Editing a nanobody against a Xanthomonadaceae DUF3135 domain-containing protein

Target, the DUF3135 domain-containing protein: MSDRARLDAELENLERMLPDWRGTLRHEAQFRPQFDALAKEIIARADPADREYAQDRIARMLAMHLPADAP

Starting nanobody, numbered sequentially along the chain: QVQLVESGGGLVQAGGSLRLSCAASGYIDSRRFHGWYRQAPGKERELVAGITISYGTTYYADSVKGRFTISRDNAKNTVYLQMNSLKPEDTAVYYCAAISNVQSFLLYWGQGTQVTVSS

This is the structural model for those sequences.
Amino acid sequence: MSDRARLDAELENLERMLPDWRGTLRHEAQFRPQFDALAKEIIARADPADREYAQDRIARMLAMHLPADAP
Amino acid sequence: QVQLVESGGGLVQAGGSLRLSCAASGYIDSRRFHGWYRQAPGKERELVAGITISYGTTYYADSVKGRFTISRDNAKNTVYLQMNSLKPEDTAVYYCAAISNVQSFLLYWGQGTQVTVSS
């Protein structure tokens, strides 16, 4: 499996957790430390050339799934 | 760290156009996402349009596709939302938002600008 393909799979897994966490955890503060830890590990494992891409993907998934809870 | 200021809202007749601007200031080199949300009375805030910073991938809500366009002016650190063919259903407070990653992903909000579309 290529490094990009492995990265994409990790990002897809992370993104799939967001609807479940939102449905189970009502507030960003309750799930956010777990999300941040996983996101940091994904970025750290990524090839240096893919780290900007990973950060864009993570920011986009947050924007799409969680900002309804903002004040 | 990041401060966002929206402008360009107002009252417009159905079928009209408005252009919203969102100027970013502060520590902006770590921005990963910039976008527009809206909140109508009695409804949840929803993502309307967004753009990723490095790859430029855009998103549009289905209700605005073909009518709204997000764009960036990198020299001014400003993101625009061009809103054409406006409908009364577009009436809302529009919020600019950004996500930056310095140590963790942080979400920043503007204070909002009112858009009112009269029938």

All structures and binding outcomes here are computed predictions, and none has been checked by experiment.

1. The first mutant was F105E, in the binder's CDR3. The ring of Phe105 lay against the target's Ile43, Gln55, Ile58, Ala59 and Leu62, and its backbone hydrogen-bonded to target Arg32. The mutant's predicted affinity was lower than that of the starting design, which was kept. The complex could not be modelled reliably, so the new contacts were unknown. A charged carboxylate was probably a poor fit for such a greasy patch.

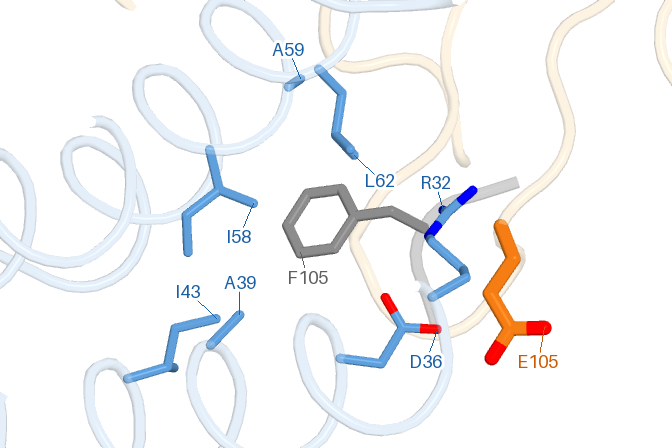
F105E beside target Arg32, Ile43, Ile58, Ala59 and Leu62, with the old side chain gray, the new one orange and the target's residues blue. These views use one predicted model apiece and draw its polar contacts as dashes; the description keeps to bonds found in a majority of the models.

2. R32E/T52H/S54N/Y59K spanned CDR1 and CDR2. Binder Arg32 had a salt bridge to target Asp56, a hydrogen bond to the Glu52 backbone and contact with Gln55. Thr52 touched target Asp56 and Arg60, Ser54 hydrogen-bonded to Glu52 and Asp56, and Tyr59 rested on Met64. The predicted effect was a looser hold on the target, so the starting design stayed. No dependable binding position emerged. Reversing a charge next to target Asp56 was an obvious suspect, but the blame could not be assigned to any one edit.

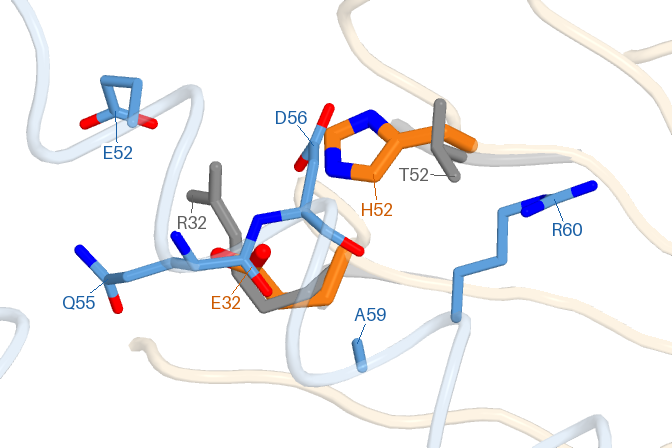
R32E and T52H laid onto the earlier design's pose, near target Glu52, Gln55, Asp56 and Arg60.

3. I99L changed a CDR3 residue that sat against target Ala59, Leu62 and Ala63. In the prediction, this looked like a far worse binder than the starting design, and it was dropped. Its placement on the target was too uncertain to read. Leucine and isoleucine share size and hydrophobicity, so I suspect the position of the branch mattered, either for fitting the helix or for shaping the loop.

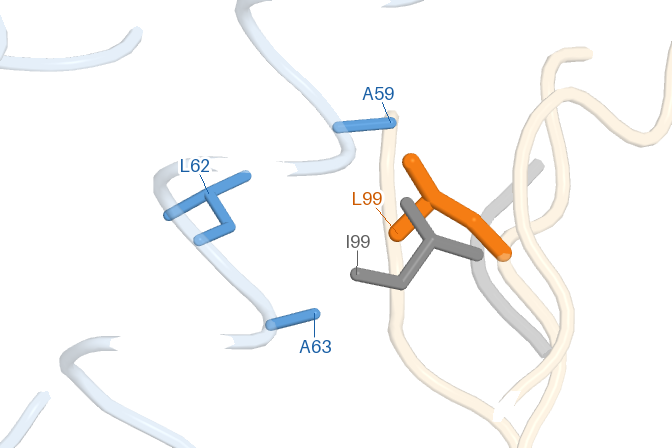
I99L laid onto the earlier design's pose, with target Ala59, Leu62 and Ala63.

4. T52D replaced the CDR2 threonine lying against target Asp56 and Arg60. Relative to the starting design, computed binding deteriorated sharply, and Thr52 stayed. Again there was no trustworthy model of the complex. An aspartate might have paired with Arg60, but repulsion from Asp56 and the cost of burying a charge plausibly outweighed that.

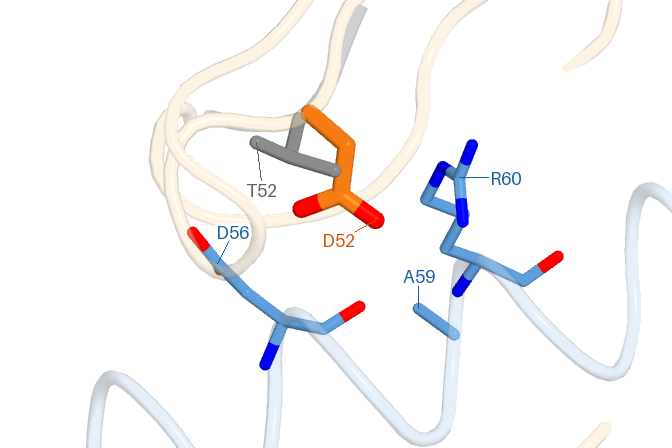
T52D laid onto the earlier design's pose, with target Asp56, Ala59 and Arg60.

5. N101L replaced a CDR3 asparagine that hydrogen-bonded to target Gln55. Going by the prediction, this mutant may well bind more tightly than the starting design, and it became the best design so far. Leu101 lay against Gln55 without the hydrogen bond. An exposed hydrogen bond often earns little because water can supply one too, so covering the glutamine with a nonpolar group was likely the better trade.

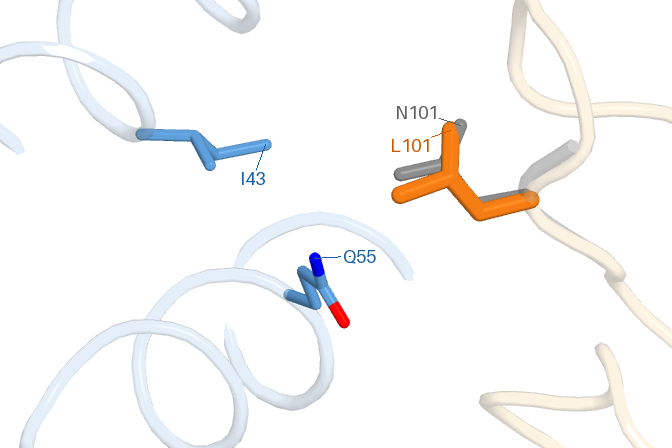
N101L beside target Ile43 and Gln55.

6. D29S/R31I/H34M/L107V combined three CDR1 edits with one in CDR3, all at residues that had no persistent contact with the target. As I read the prediction, the set was a gain for binding, and all four edits were carried forward. Only Val107 reached the target, at Leu66. Elsewhere, binder Glu44 met target Ala68, and Leu101 took over Ile58 and Ala59 from Phe105, which also left Ile43. The new hydrophobic contact may have helped, as may a change in CDR1's shape, but no edit was tested alone.

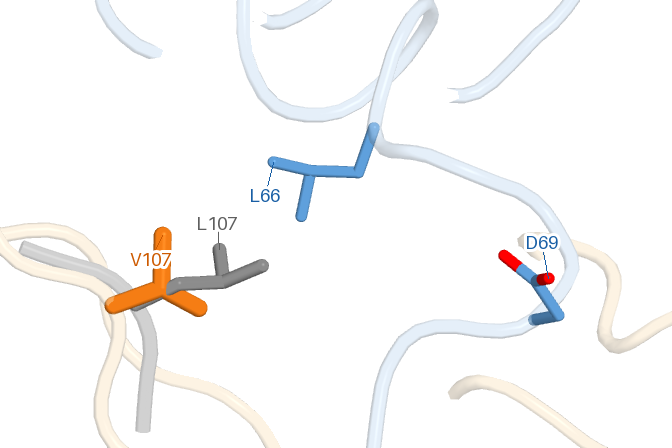
L107V with target Leu66 and Asp69.

7. F33V shrank a CDR1 side chain that covered target Ala59, Arg60 and Ala63. Predicted affinity came out lower than for the best design so far, so Phe33 stayed. Val33 kept only Ala59. Binder Tyr59 picked up Arg60, but Arg32, Leu47 and Ser54 each lost some contact. Valine's branch close to the backbone may have sat awkwardly here and disturbed its neighbours.

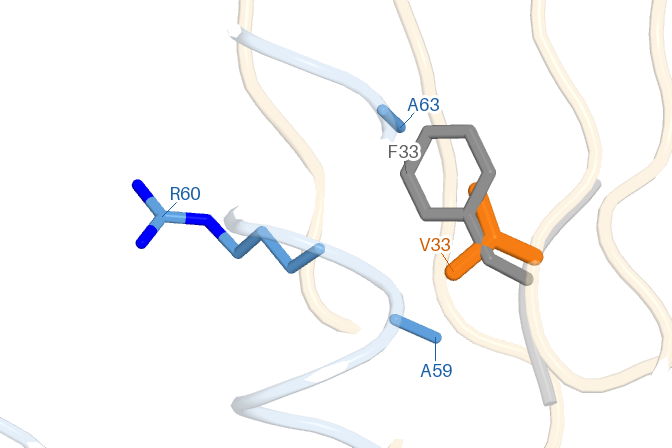
F33V with target Ala59, Arg60 and Ala63.

8. T52V swapped a hydroxyl for a methyl. In the best design so far, Thr52 hydrogen-bonded to target Asp56 as well as touching it and Arg60. The modelled grip on the target was looser, and the edit was not kept. Val52 still touched Asp56 but lost the hydrogen bond and Arg60, while binder Phe33 slipped off Ala59 and Arg60. Ser54 gained a hydrogen bond to Asp56, apparently without making up the difference. Since valine and threonine are almost the same shape, the hydroxyl was probably what counted.

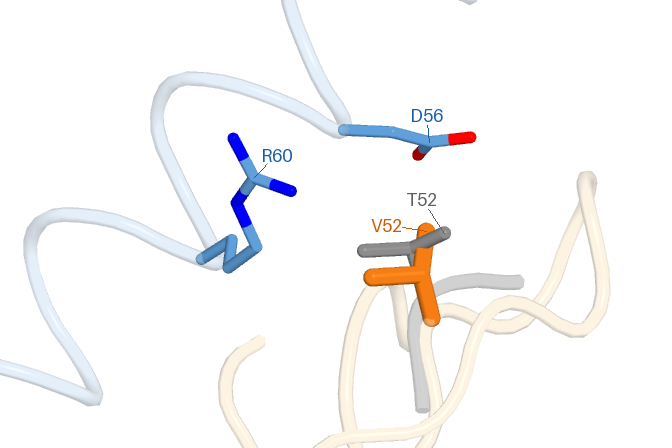
T52V with target Asp56 and Arg60.

9. F33G removed the whole side chain that lay over target Ala59, Arg60 and Ala63. The mutant was predicted to be neither a better nor a worse binder than the best design so far, which stayed in place. Gly33 only grazed Ala59, but binder Tyr59 reached Arg60 and Ala63, and Tyr55 gained contact with Asp56. Glycine may have left room for Tyr59 to replace more of the ring's contacts than valine allowed. Side-chain size alone could not explain the two results.

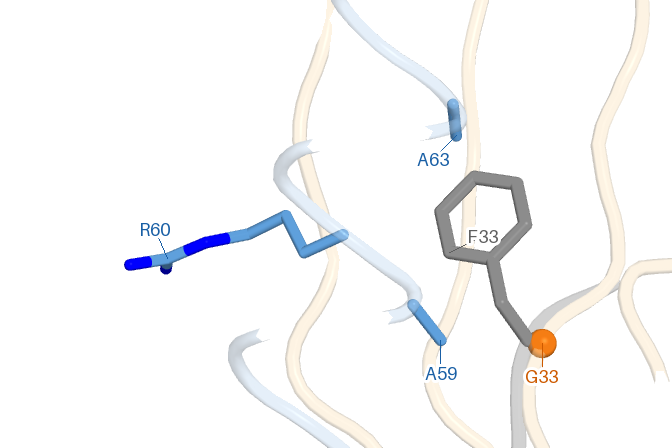
F33G with target Ala59, Arg60 and Ala63.

10. T52W put the largest side chain where threonine had bonded to target Asp56 and touched Arg60. Predicted binding fell relative to the best design so far, and the edit was discarded. Trp52 leaned on Arg60 but left Asp56. Binder Ser54 lost its backbone hydrogen bond to Asp56, and Phe33 lost Ala59 and Arg60. The indole likely crowded a spot suited to a small hydrogen-bond donor.

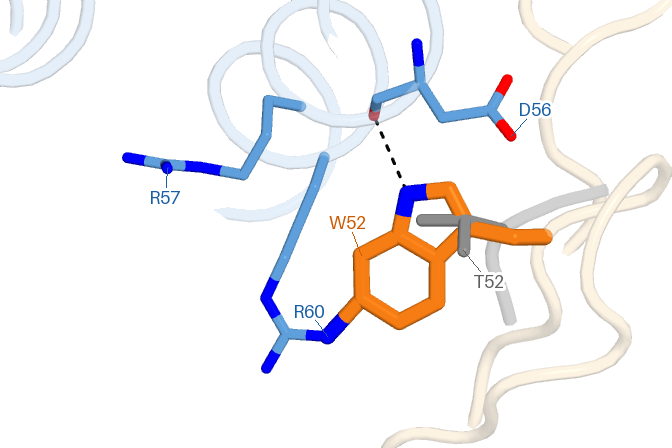
T52W with target Asp56, Arg57 and Arg60.

11. T52Y again replaced the threonine that held target Asp56 and Arg60, this time with a ring bearing a hydroxyl. On the computed evidence, it may well bind far less tightly than the best design so far, so Thr52 remained. Tyr52 touched only Arg60. Binder Phe33 again lost Ala59 and Arg60, and Leu47 came off Met64. Tyrosine's hydroxyl presumably sat too far out to replace threonine's, though the contacts did not clearly explain why it fared worse than tryptophan.

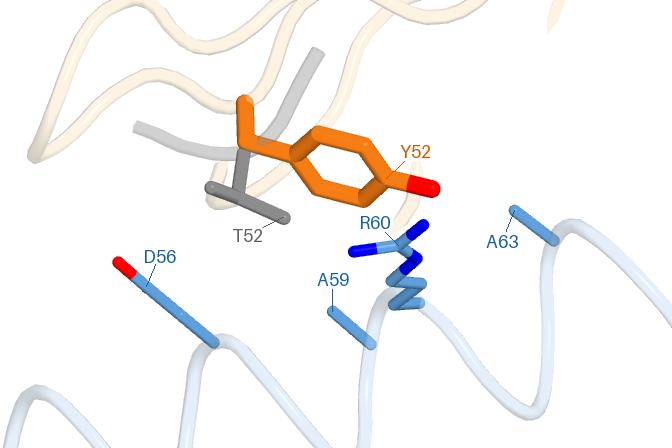
T52Y with target Asp56, Ala59, Arg60 and Ala63.

12. L106T changed a CDR3 leucine with no lasting target contact. I read the prediction as a gain for binding, and this mutant became the best design so far. Thr106 made only glancing contact with target Arg32. However, its neighbour Phe105 regained Ile43, Ile58 and Ala59, while Leu101 gave up the latter two and binder Gln103 lost a backbone hydrogen bond to target Lys40. The benefit was probably indirect, through a loop shape that seated the phenyl ring better.

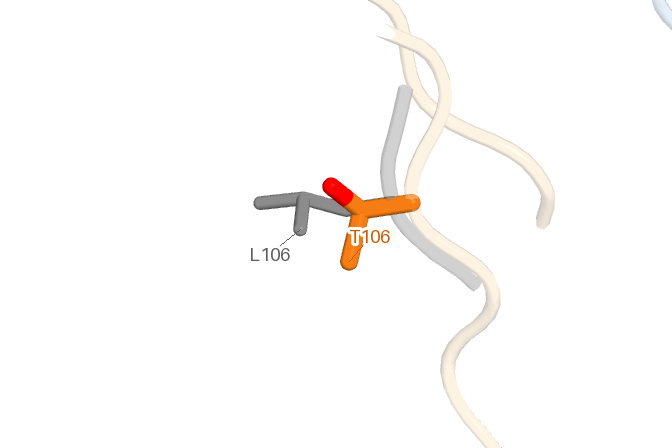
L106T, with no target residue close enough to be drawn.

13. Y55L altered a CDR2 tyrosine that lay against target Glu52 and Tyr53 and hydrogen-bonded through its backbone to Asp56. Affinity was predicted to be lower than for the best design so far, and Tyr55 was retained. Leu55 kept Tyr53 and the backbone bond but lost Glu52, and binder Thr58 lost its backbone hydrogen bond to target Arg60. The broad, flat ring seemingly covered this part of the helix better.

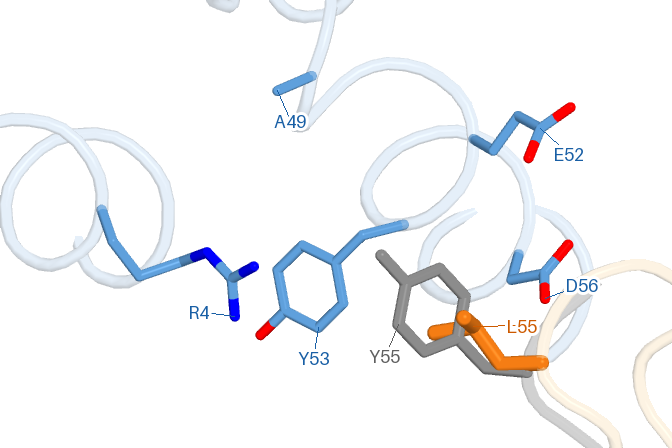
Y55L with target Ala49, Glu52, Tyr53 and Asp56.

14. L101D put a charge in place of the CDR3 leucine resting on target Gln55. The predicted hold on the target was much looser, so Leu101 stayed. Asp101 hardly reached Gln55, binder Arg32 lost its hydrogen bond to that residue, and Phe105 left Ile43. Binder Val102 found new contacts with target Lys40, Ile43 and Gln55, suggesting a shifted loop. Together with the asparagine comparison, this pointed to a preference for a nonpolar side chain at 101.

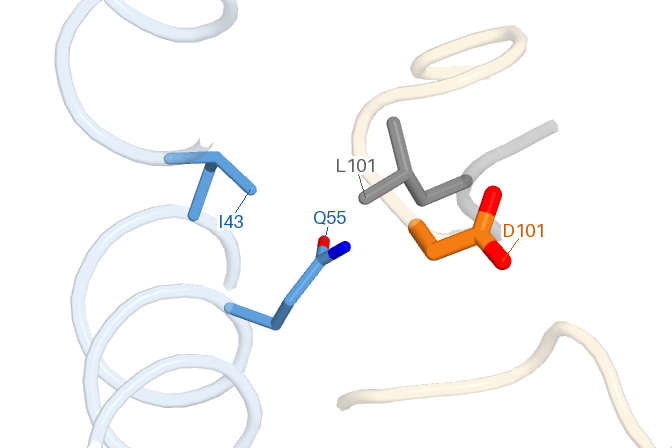
L101D with target Ile43 and Gln55.

15. F105Q made a neutral, polar replacement for the ring that covered target Ile43, Ile58, Ala59 and Leu62. As modelled, it looked like a worse binder than the best design so far and was set aside. Gln105 kept Leu62 and the backbone hydrogen bond to target Arg32, but otherwise turned to target Phe35 and Asp36. Binder Leu101 moved onto Ile58 and Ala59. As with glutamate, the likely problem was the loss of a large hydrophobic group from this patch.

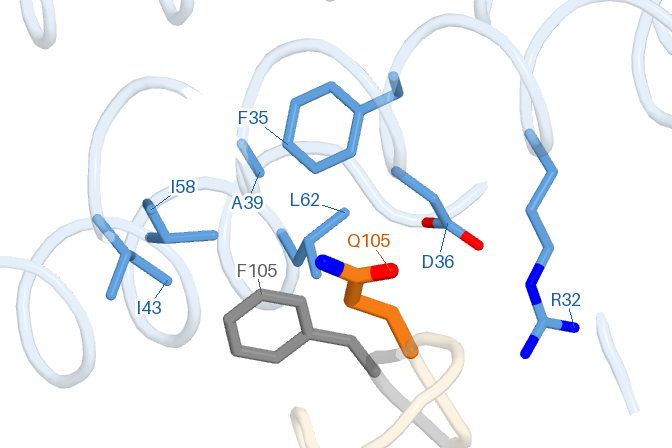
F105Q with target Phe35, Asp36, Ile43, Ile58 and Leu62.

16. F33I/I53M/S54T/Y59G edited CDR1 and CDR2 together. Phe33 had covered target Ala59, Arg60 and Ala63, and Ile53 had brushed Asp56. Ser54 had touched Glu52 and bonded through its backbone to Asp56, while Tyr59 had rested on Met64. Predicted binding deteriorated greatly relative to the best design so far, and none of the edits was kept. Ile33 retained Ala59 and Arg60, and Thr54 touched Glu52 and hydrogen-bonded to Asp56. Met53 and Gly59 had no stable contacts, and binder Thr52 lost Asp56 altogether. That loss, or removing the tyrosine that had seemed to compensate in F33G, could have contributed, but the edits could not be separated.

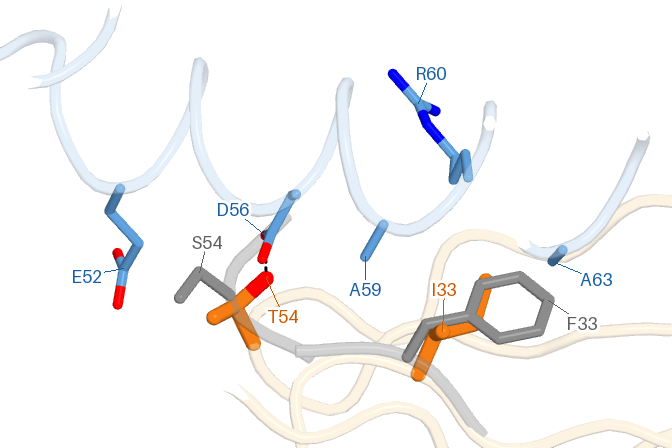
F33I and S54T with target Glu52, Asp56, Ala59, Arg60 and Ala63.

The best design overall was mutant 12, carrying D29S/R31I/H34M/N101L/L106T/L107V. It was predicted to bind far better than the start, with moderate confidence in the modelled interface.

Its sequence: QVQLVESGGGLVQAGGSLRLSCAASGYISSIRFMGWYRQAPGKERELVAGITISYGTTYYADSVKGRFTISRDNAKNTVYLQMNSLKPEDTAVYYCAAISLVQSFTVYWGQGTQVTVSS

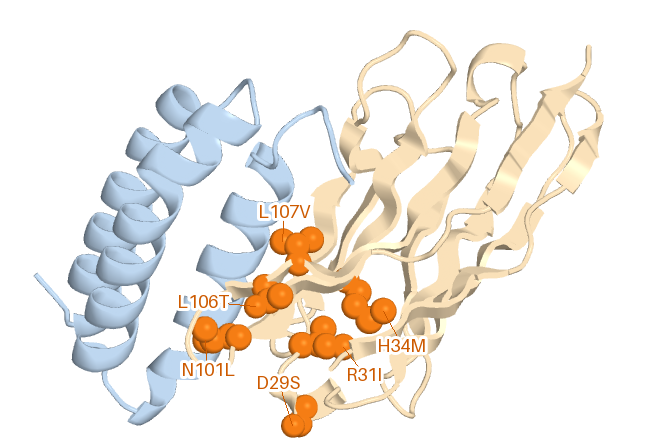
The whole final complex, with the target pale blue, the binder pale orange and the side chains that differ from the start as orange spheres.

The predictions favored a binder that covers the target helix from Glu52 to Met64, with hydrophobic groups from CDR3 and short-range hydrogen bonds from CDR2. In CDR3, that meant a large nonpolar ring at 105 for target Ile43, Ile58, Ala59 and Leu62, isoleucine at 99 for Ala59, Leu62 and Ala63, and leucine at 101 over Gln55. Threonine was preferred to leucine at 106, despite hardly meeting the target.

In CDR2, they favored a small hydroxyl-bearing residue at 52 for target Asp56, supported by the backbones of 54 and 55, and a tyrosine at 55 over Glu52 and Tyr53. Binder Tyr37, Arg45, Leu47, Val107 and Trp109 extended the interface from target Ala63 to the tail, though none was tested alone.

The edits to avoid, by these predictions, were polar or acidic residues at 101 and 105, leucine at 55 or 99, and anything acidic, bulky or purely nonpolar at 52. Position 33 tolerated glycine as well as phenylalanine but did worse with valine, so a smaller change was not always a safer one.